Student: The target is the preprotein translocase subunit SecB from Sphingomonadaceae: MDPSVYNSLVARAHLRSIRMTTSEFDMKPEALDLDPDAWRNNVVAGVLDSFLEHENGSLYGVFSFKVVCRYGRKRVLSIGATYLASYRIQGACDEGACELFIERVGKVATYPYFRSLVAMLTGQAGLMMQPLPVLSFAPRSIDSAAVLEQGSQTVGTPKRRRLPAK

The starting design is an 86-residue minibinder: SAEDMNLGEVREAIEHFLASPDSPSGSNDEIKEALVQIAQFLLAGSGLKEARAFIDGNIAYLQLIADDGKIVILTFDIEELQRRQR

The two are predicted to dock like this:
Amino acid sequence: MDPSVYNSLVARAHLRSIRMTTSEFDMKPEALDLDPDAWRNNVVAGVLDSFLEHENGSLYGVFSFKVVCRYGRKRVLSIGATYLASYRIQGACDEGACELFIERVGKVATYPYFRSLVAMLTGQAGLMMQPLPVLSFAPRSIDSAAVLEQGSQTVGTPKRRRLPAK
Amino acid sequence: SAEDMNLGEVREAIEHFLASPDSPSGSNDEIKEALVQIAQFLLAGSGLKEARAFIDGNIAYLQLIADDGKIVILTFDIEELQRRQR
Repeated sequence: MDPSVYNSLVARAHLRSIRMTTSEFDMKPEALDLDPDAWRNNVVAGVLDSFLEHENGSLYGVFSFKVVCRYGRKRVLSIGATYLASYRIQGACDEGACELFIERVGKVATYPYFRSLVAMLTGQAGLMMQPLPVLSFAPRSIDSAAVLEQGSQTVGTPKRRRLPAK
Repeated sequence: SAEDMNLGEVREAIEHFLASPDSPSGSNDEIKEALVQIAQFLLAGSGLKEARAFIDGNIAYLQLIADDGKIVILTFDIEELQRRQR
């Protein structure tokens, strides 16, 4: 991808809203008898979808976050949520740049909402859990830079449907 | 090198993080940690050697040390960003 196209899009993006669309909370009763400091917490974040409404320059990202807390081998708490982020893009909208923006910037902007939800739900449940880290989905070794450098491969359309909200 | 770092992307990501409309106010320590982690996430493999952050009043400073030794400082007015309500 041309970096100047992406950088131009980033500069023209304006966050309009972030809204939770689903949530899940599953606590095993024995969690109340355990010290949450002894748990291992695993946070997973992902982009489920992104789409662009060309008529109004609206770019949407659908994000999924989940934390699973384990004591030993047992899962004692699981919290998940999905979020819809809405951006307004002024001017031309390159679809590849929009997808990259959602994956890189949108995910970062949306995670604090999940962190806040987890604090609220665990507080309501009476758990003495520490807040999640301010950024829990730290970069993997196969980061976006490696993907960008491989973008010169000509074929390799995975058979994925990315559809479809109209 | 410093020329390989996408500073615009880092700036926009941090501004969107700080301007999140429903985000509770974070402590200064949490904001500093977030700025560093956002920079490390976005600039991984792009010439970043180290990121440091500090806050003085309403201004957050993000110091980016490139692998060529150059230093770039980004500044963010926390109060102004939180007031924009995007």

How does it sit on the target?

Tutor: The binder's first helix lies against target residues including Y6, V10, Y87, V105 and P112, and the loop after it reaches target Y113. Its second helix covers target R104, V108, V134 and L135. Every structure and outcome here comes from computational prediction, not from measurement. Each mutant is compared with the reference, the best design so far.

Student: What happens with F41K in the binder's second helix?

Tutor: F41 rests against target R104 and V108. With lysine, predicted binding is weaker. The mutant has no reliable pose, but it probably suffers from losing a ring against valine and placing a positive charge near arginine.

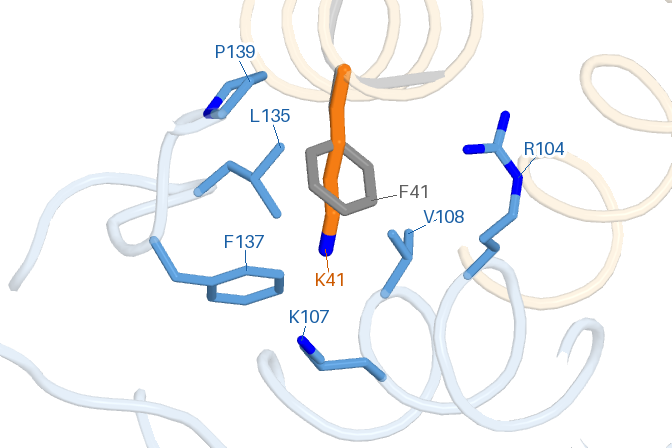
F41K laid onto the reference pose near target R104 and V108, with the old side chain gray, the new one orange and target residues blue. Dashes in these pictures mark polar contacts in a single prediction; the text follows the consensus of the predictions, so the two can differ.

Student: And I38Y, a turn earlier?

Tutor: I38 touches target V108. The mutant ranks about the same, so isoleucine stays. Its placement is too uncertain to show how the ring fits.

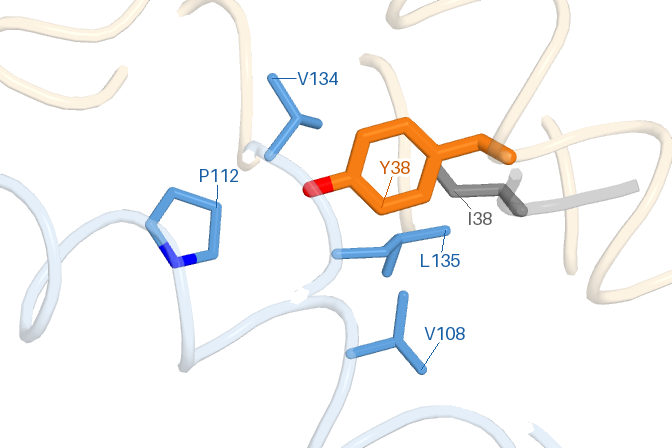
I38Y beside target V108, P112, V134 and L135.

Student: What about E9L in the first helix?

Tutor: E9 hydrogen-bonds to target Y6, forms a salt bridge with target R104 and lies against target V105. Leucine is computed to be unfavorable. No dependable pose emerges, but a hydrocarbon side chain can make neither polar bond, which is the likely cost.

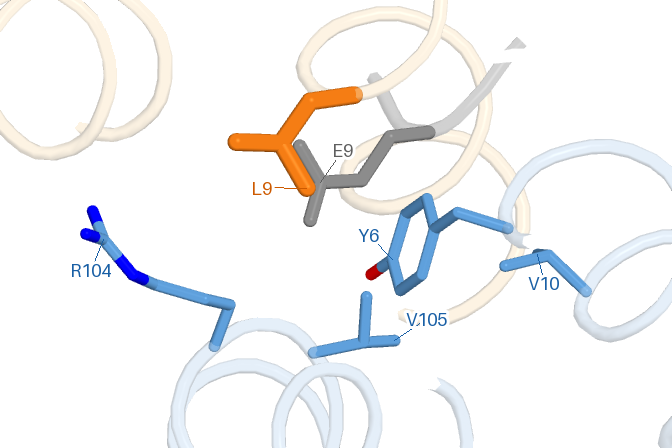
E9L among target Y6, R104 and V105.

Student: How does E33V fare?

Tutor: E33, in the second helix, has no consistent target contact in this design. Predicted binding is essentially unchanged. Valine only grazes target V134, and binder F41 picks up target L135, apparently too little to matter.

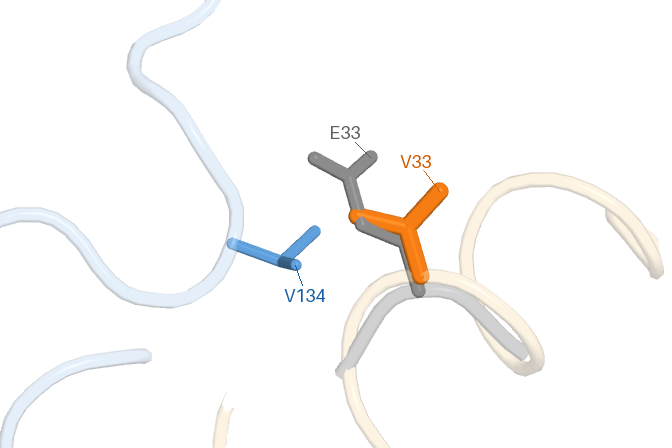
E33V next to target V134.

Student: What does E12M do?

Tutor: E12, in the first helix, leans on target V10. Predicted binding is stronger, and this mutant becomes the reference. Methionine keeps that contact and adds target F101, while binder H16 gains a hydrogen bond to target Y87 and binder F41 reaches target F137. A flexible, nonpolar chain probably suits this greasy patch better than a carboxylate does.

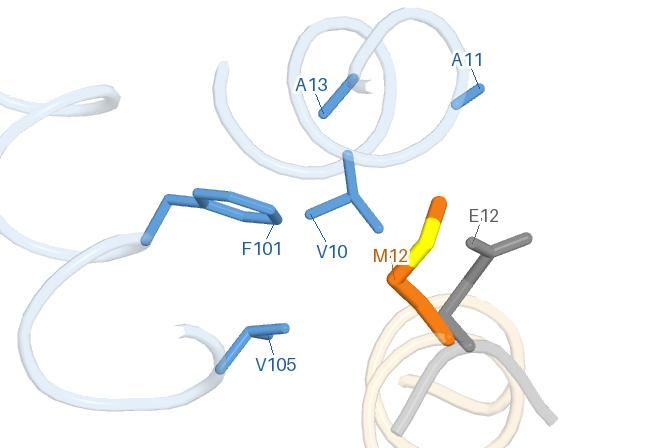
E12M with target V10, F101 and V105.

Student: With M12 in place, what about A34S?

Tutor: A34, in the second helix, sits against target V134. Serine ranks worse. It hardly meets that valine, and two other contacts go: binder H16's hydrogen bond to target Y87 and binder F17's packing against target V108. A hydroxyl may be poorly suited to this close, nonpolar spot.

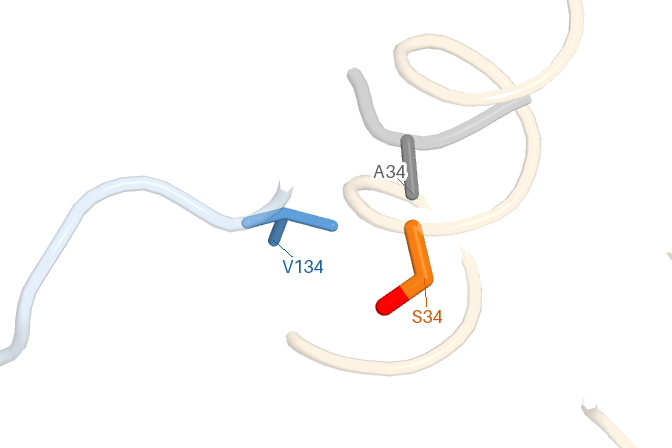
A34S beside target V134.

Student: And Q63E?

Tutor: Q63, on the binder's second strand, makes no lasting contact with the target. The change is computed to be neutral and is not kept. Glutamate finds no steady partner either, which probably explains it.

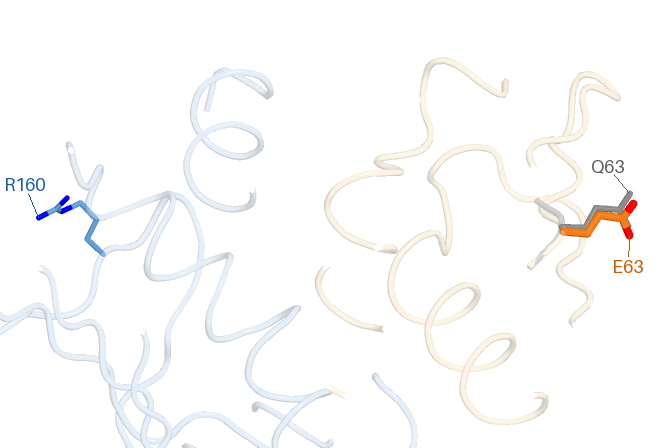
Q63E with target R160.

Student: What does I38Y do alongside M12?

Tutor: I38 still touches target V108, and the mutant again ranks about level, so I38 stays. Tyrosine contacts target V108 and L135 and hydrogen-bonds to the backbone of target V134. The binder also shifts: its M12 trades target V10 for target A13 and V105, while its own A13 and H16 lose some packing. The gains and losses seem to cancel.

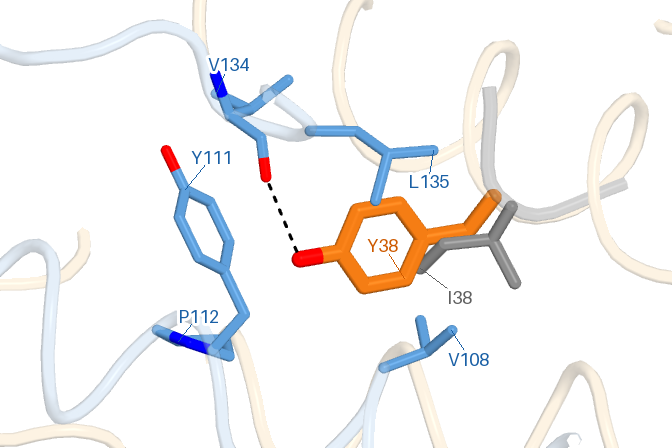
I38Y near target V108, V134 and L135.

Student: What about E33G and F41Q together?

Tutor: In the current reference, E33 touches target V134, and F41 lies among target R104, V108, F137, P139 and R140. Predicted binding is far weaker, with no trustworthy pose. Losing the ring is a plausible cause, but glycine can also loosen a helix, and the two effects cannot be separated.

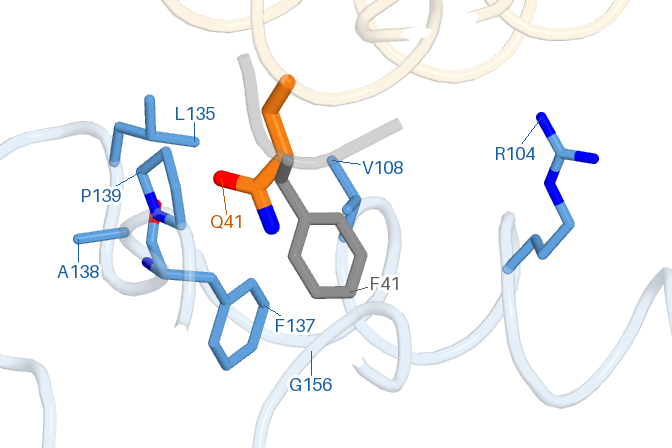
F41Q among target R104, V108, F137 and P139.

Student: And the loop changes S20I and A44V?

Tutor: S20 meets target P112 and Y113, while A44 has no regular partner on the target. The pair is computed to be unfavorable. I20 keeps serine's neighbors and V44 reaches target R140, but the binder moves. Its H16 loses the bond to target Y87, its F17 leaves target V108 and its P21 leaves target Y113. Added bulk at either site may push it out of position.

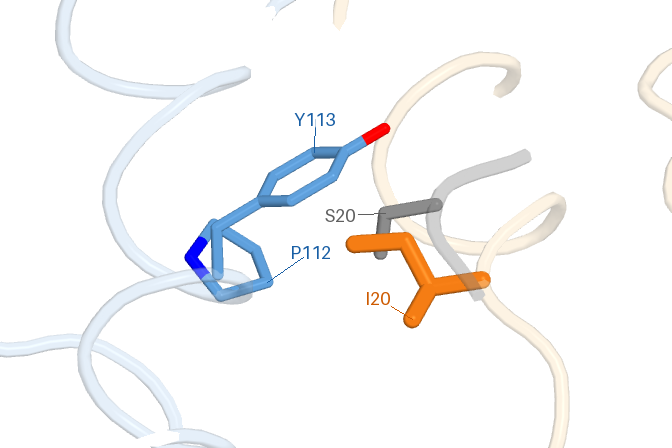
S20I beside target P112 and Y113.

Student: What does the charge reversal E30K do?

Tutor: E30, in the second helix, forms a salt bridge with target R115 and touches target V134. Predicted binding hardly changes, and E30 stays. Lysine holds no steady contact, but the binder resettles, losing some packing while its D22 meets target R115 and its M12 gains neighbors. That salt bridge appears dispensable.

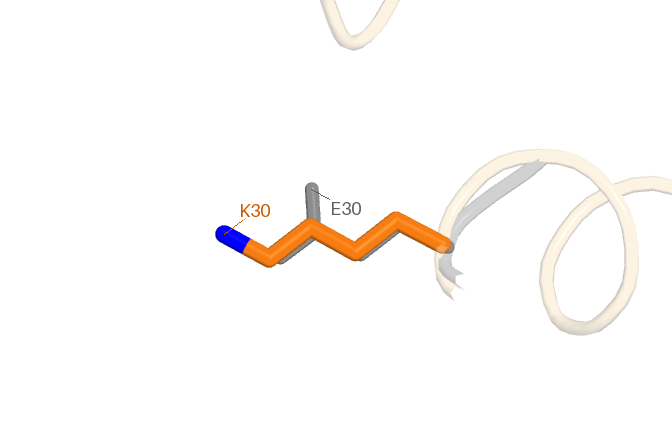
E30K, with the reference binder laid onto the mutant's pose.

Student: How about M12Y?

Tutor: M12 nestles against target V10 and F101. Tyrosine ranks far worse. There is no reliable pose to inspect, but a rigid ring with a polar tip may not fit where methionine can bend into place.

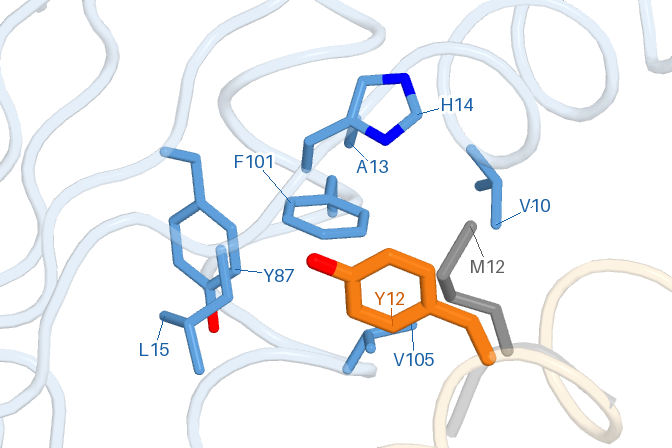
M12Y among target V10, Y87, F101 and V105.

Student: What happens with E9Q plus P21V?

Tutor: E9 bonds to target Y6 and R104, and P21, in the loop, touches target Y113. The pair is computed to be strongly unfavorable and cannot be placed with confidence. Glutamine has glutamate's size but lacks the charge for a salt bridge. That may be the cause, though replacing proline could also unsettle the loop.

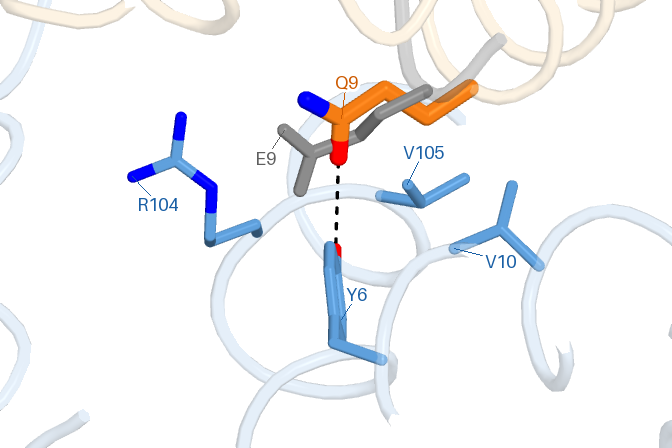
E9Q near target Y6, R104 and V105.

Student: And E9R with G45A?

Tutor: E9 has those same partners, while the loop residue G45 has no stable target contact. Predicted binding is much weaker, and the pose is uncertain. Arginine would plausibly repel target R104, although a cost from G45A cannot be excluded.

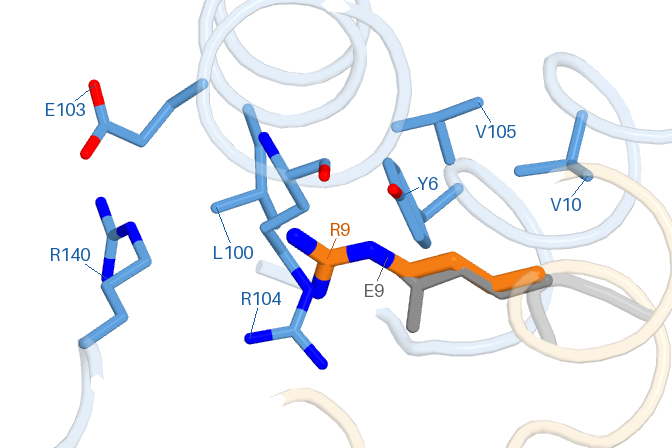
E9R laid onto the reference pose near target Y6, E103 and R104.

Student: What about F41Y with R86Y?

Tutor: F41 sits between target R104 and V108 and the target loop around F137. R86, the binder's last residue, hydrogen-bonds to target Y113. This mutant ranks far better, and both changes join M12 in the reference. Y41 contacts target V108, F137 and A138. Y86 lies against target L15 and R16, with a backbone hydrogen bond to target R19. Keeping a ring at 41 while the tail engages a target strand may explain the gain, but neither change can be credited alone.

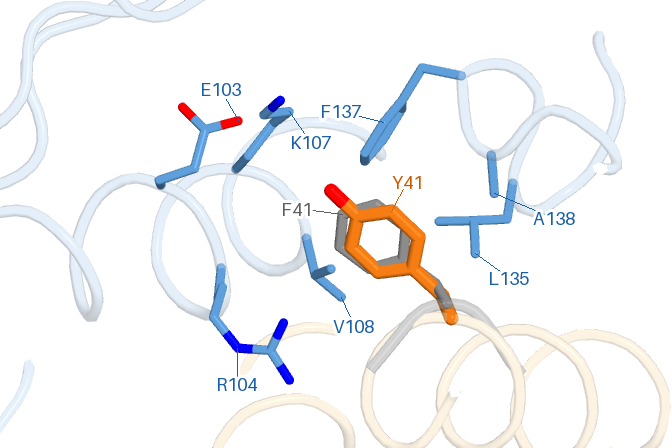
F41Y among target V108, F137 and A138.

Student: How does E9K fare in that reference?

Tutor: E9 still has its hydrogen bond to target Y6 and its salt bridge to target R104. With lysine, predicted binding is far weaker, and no convincing pose appears. This time the charge reversal stands alone, supporting the inference that the site needs a negative partner for the target's arginine.

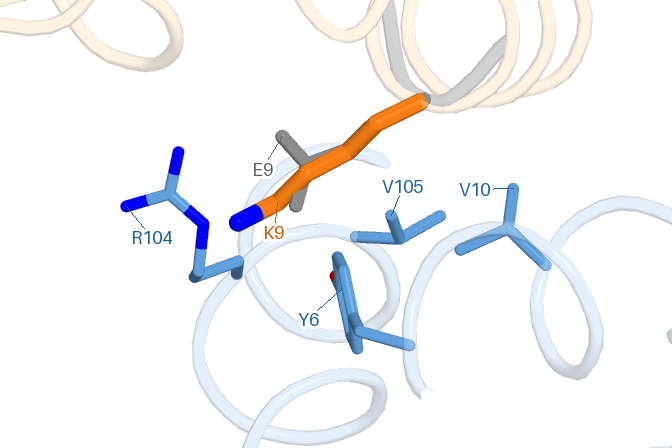
E9K laid onto the reference pose near target Y6 and R104.

Student: And G26L?

Tutor: G26, in the loop between the first two helices, has no persistent target contact. Leucine is computed to be highly favorable and is kept. It only brushes target R115 and V134, so its own contacts explain little. However, binder D22 now touches target P112 and forms a salt bridge with target R115. Replacing flexible glycine may favor a loop shape that presents this aspartate.

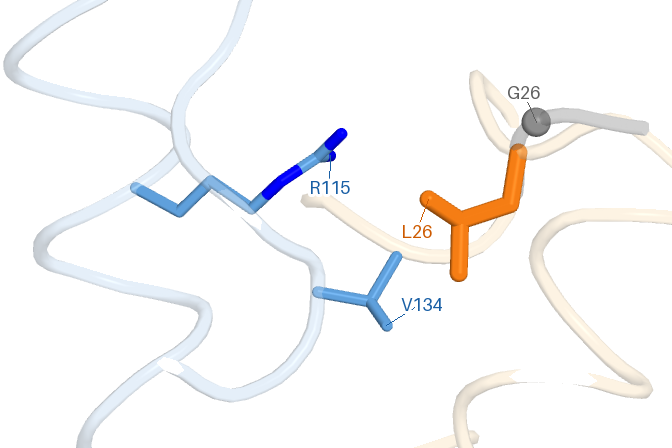
G26L near target R115 and V134.

Student: Which design ranks best overall?

Tutor: The one carrying E12M, G26L, F41Y and R86Y. It ranks far better than the start, and its interface is predicted with confidence: SAEDMNLGEVRMAIEHFLASPDSPSLSNDEIKEALVQIAQYLLAGSGLKEARAFIDGNIAYLQLIADDGKIVILTFDIEELQRRQY

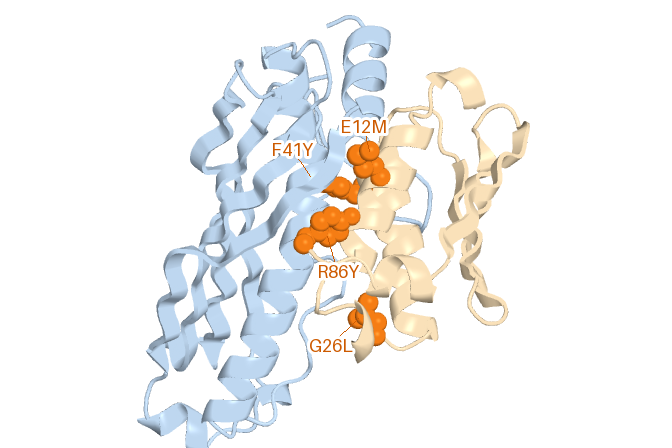
The whole complex, with the target pale blue, the binder pale orange and the side chains that differ from the start as orange spheres.

Student: So what does this target want from a binder?

Tutor: The predictions favor two helices covering a largely nonpolar surface, with acidic side chains meeting the target's arginines. The clearest preference is for glutamate at binder position 9, facing target Y6 and R104. At binder position 12, flexible, nonpolar methionine suits target V10 and F101 better than glutamate or tyrosine does. Binder position 41 favors an aromatic ring near target V108 and F137, and position 34 favors alanine over serine against target V134.

At the edges, the predictions favor leucine at binder position 26, perhaps because it brings binder D22 to target R115. They also favor tyrosine at 86, at least together with Y41. Binder positions 30, 38 and 63 tolerate the changes tried, and 33 tolerates valine.

They argue against a nonpolar or positive residue at binder position 9, a bulky ring at 12, losing the ring at 41, and enlarging 20 and 44 together. A new contact is best judged along with what it displaces, such as binder H16 from target Y87 or binder F17 from target V108.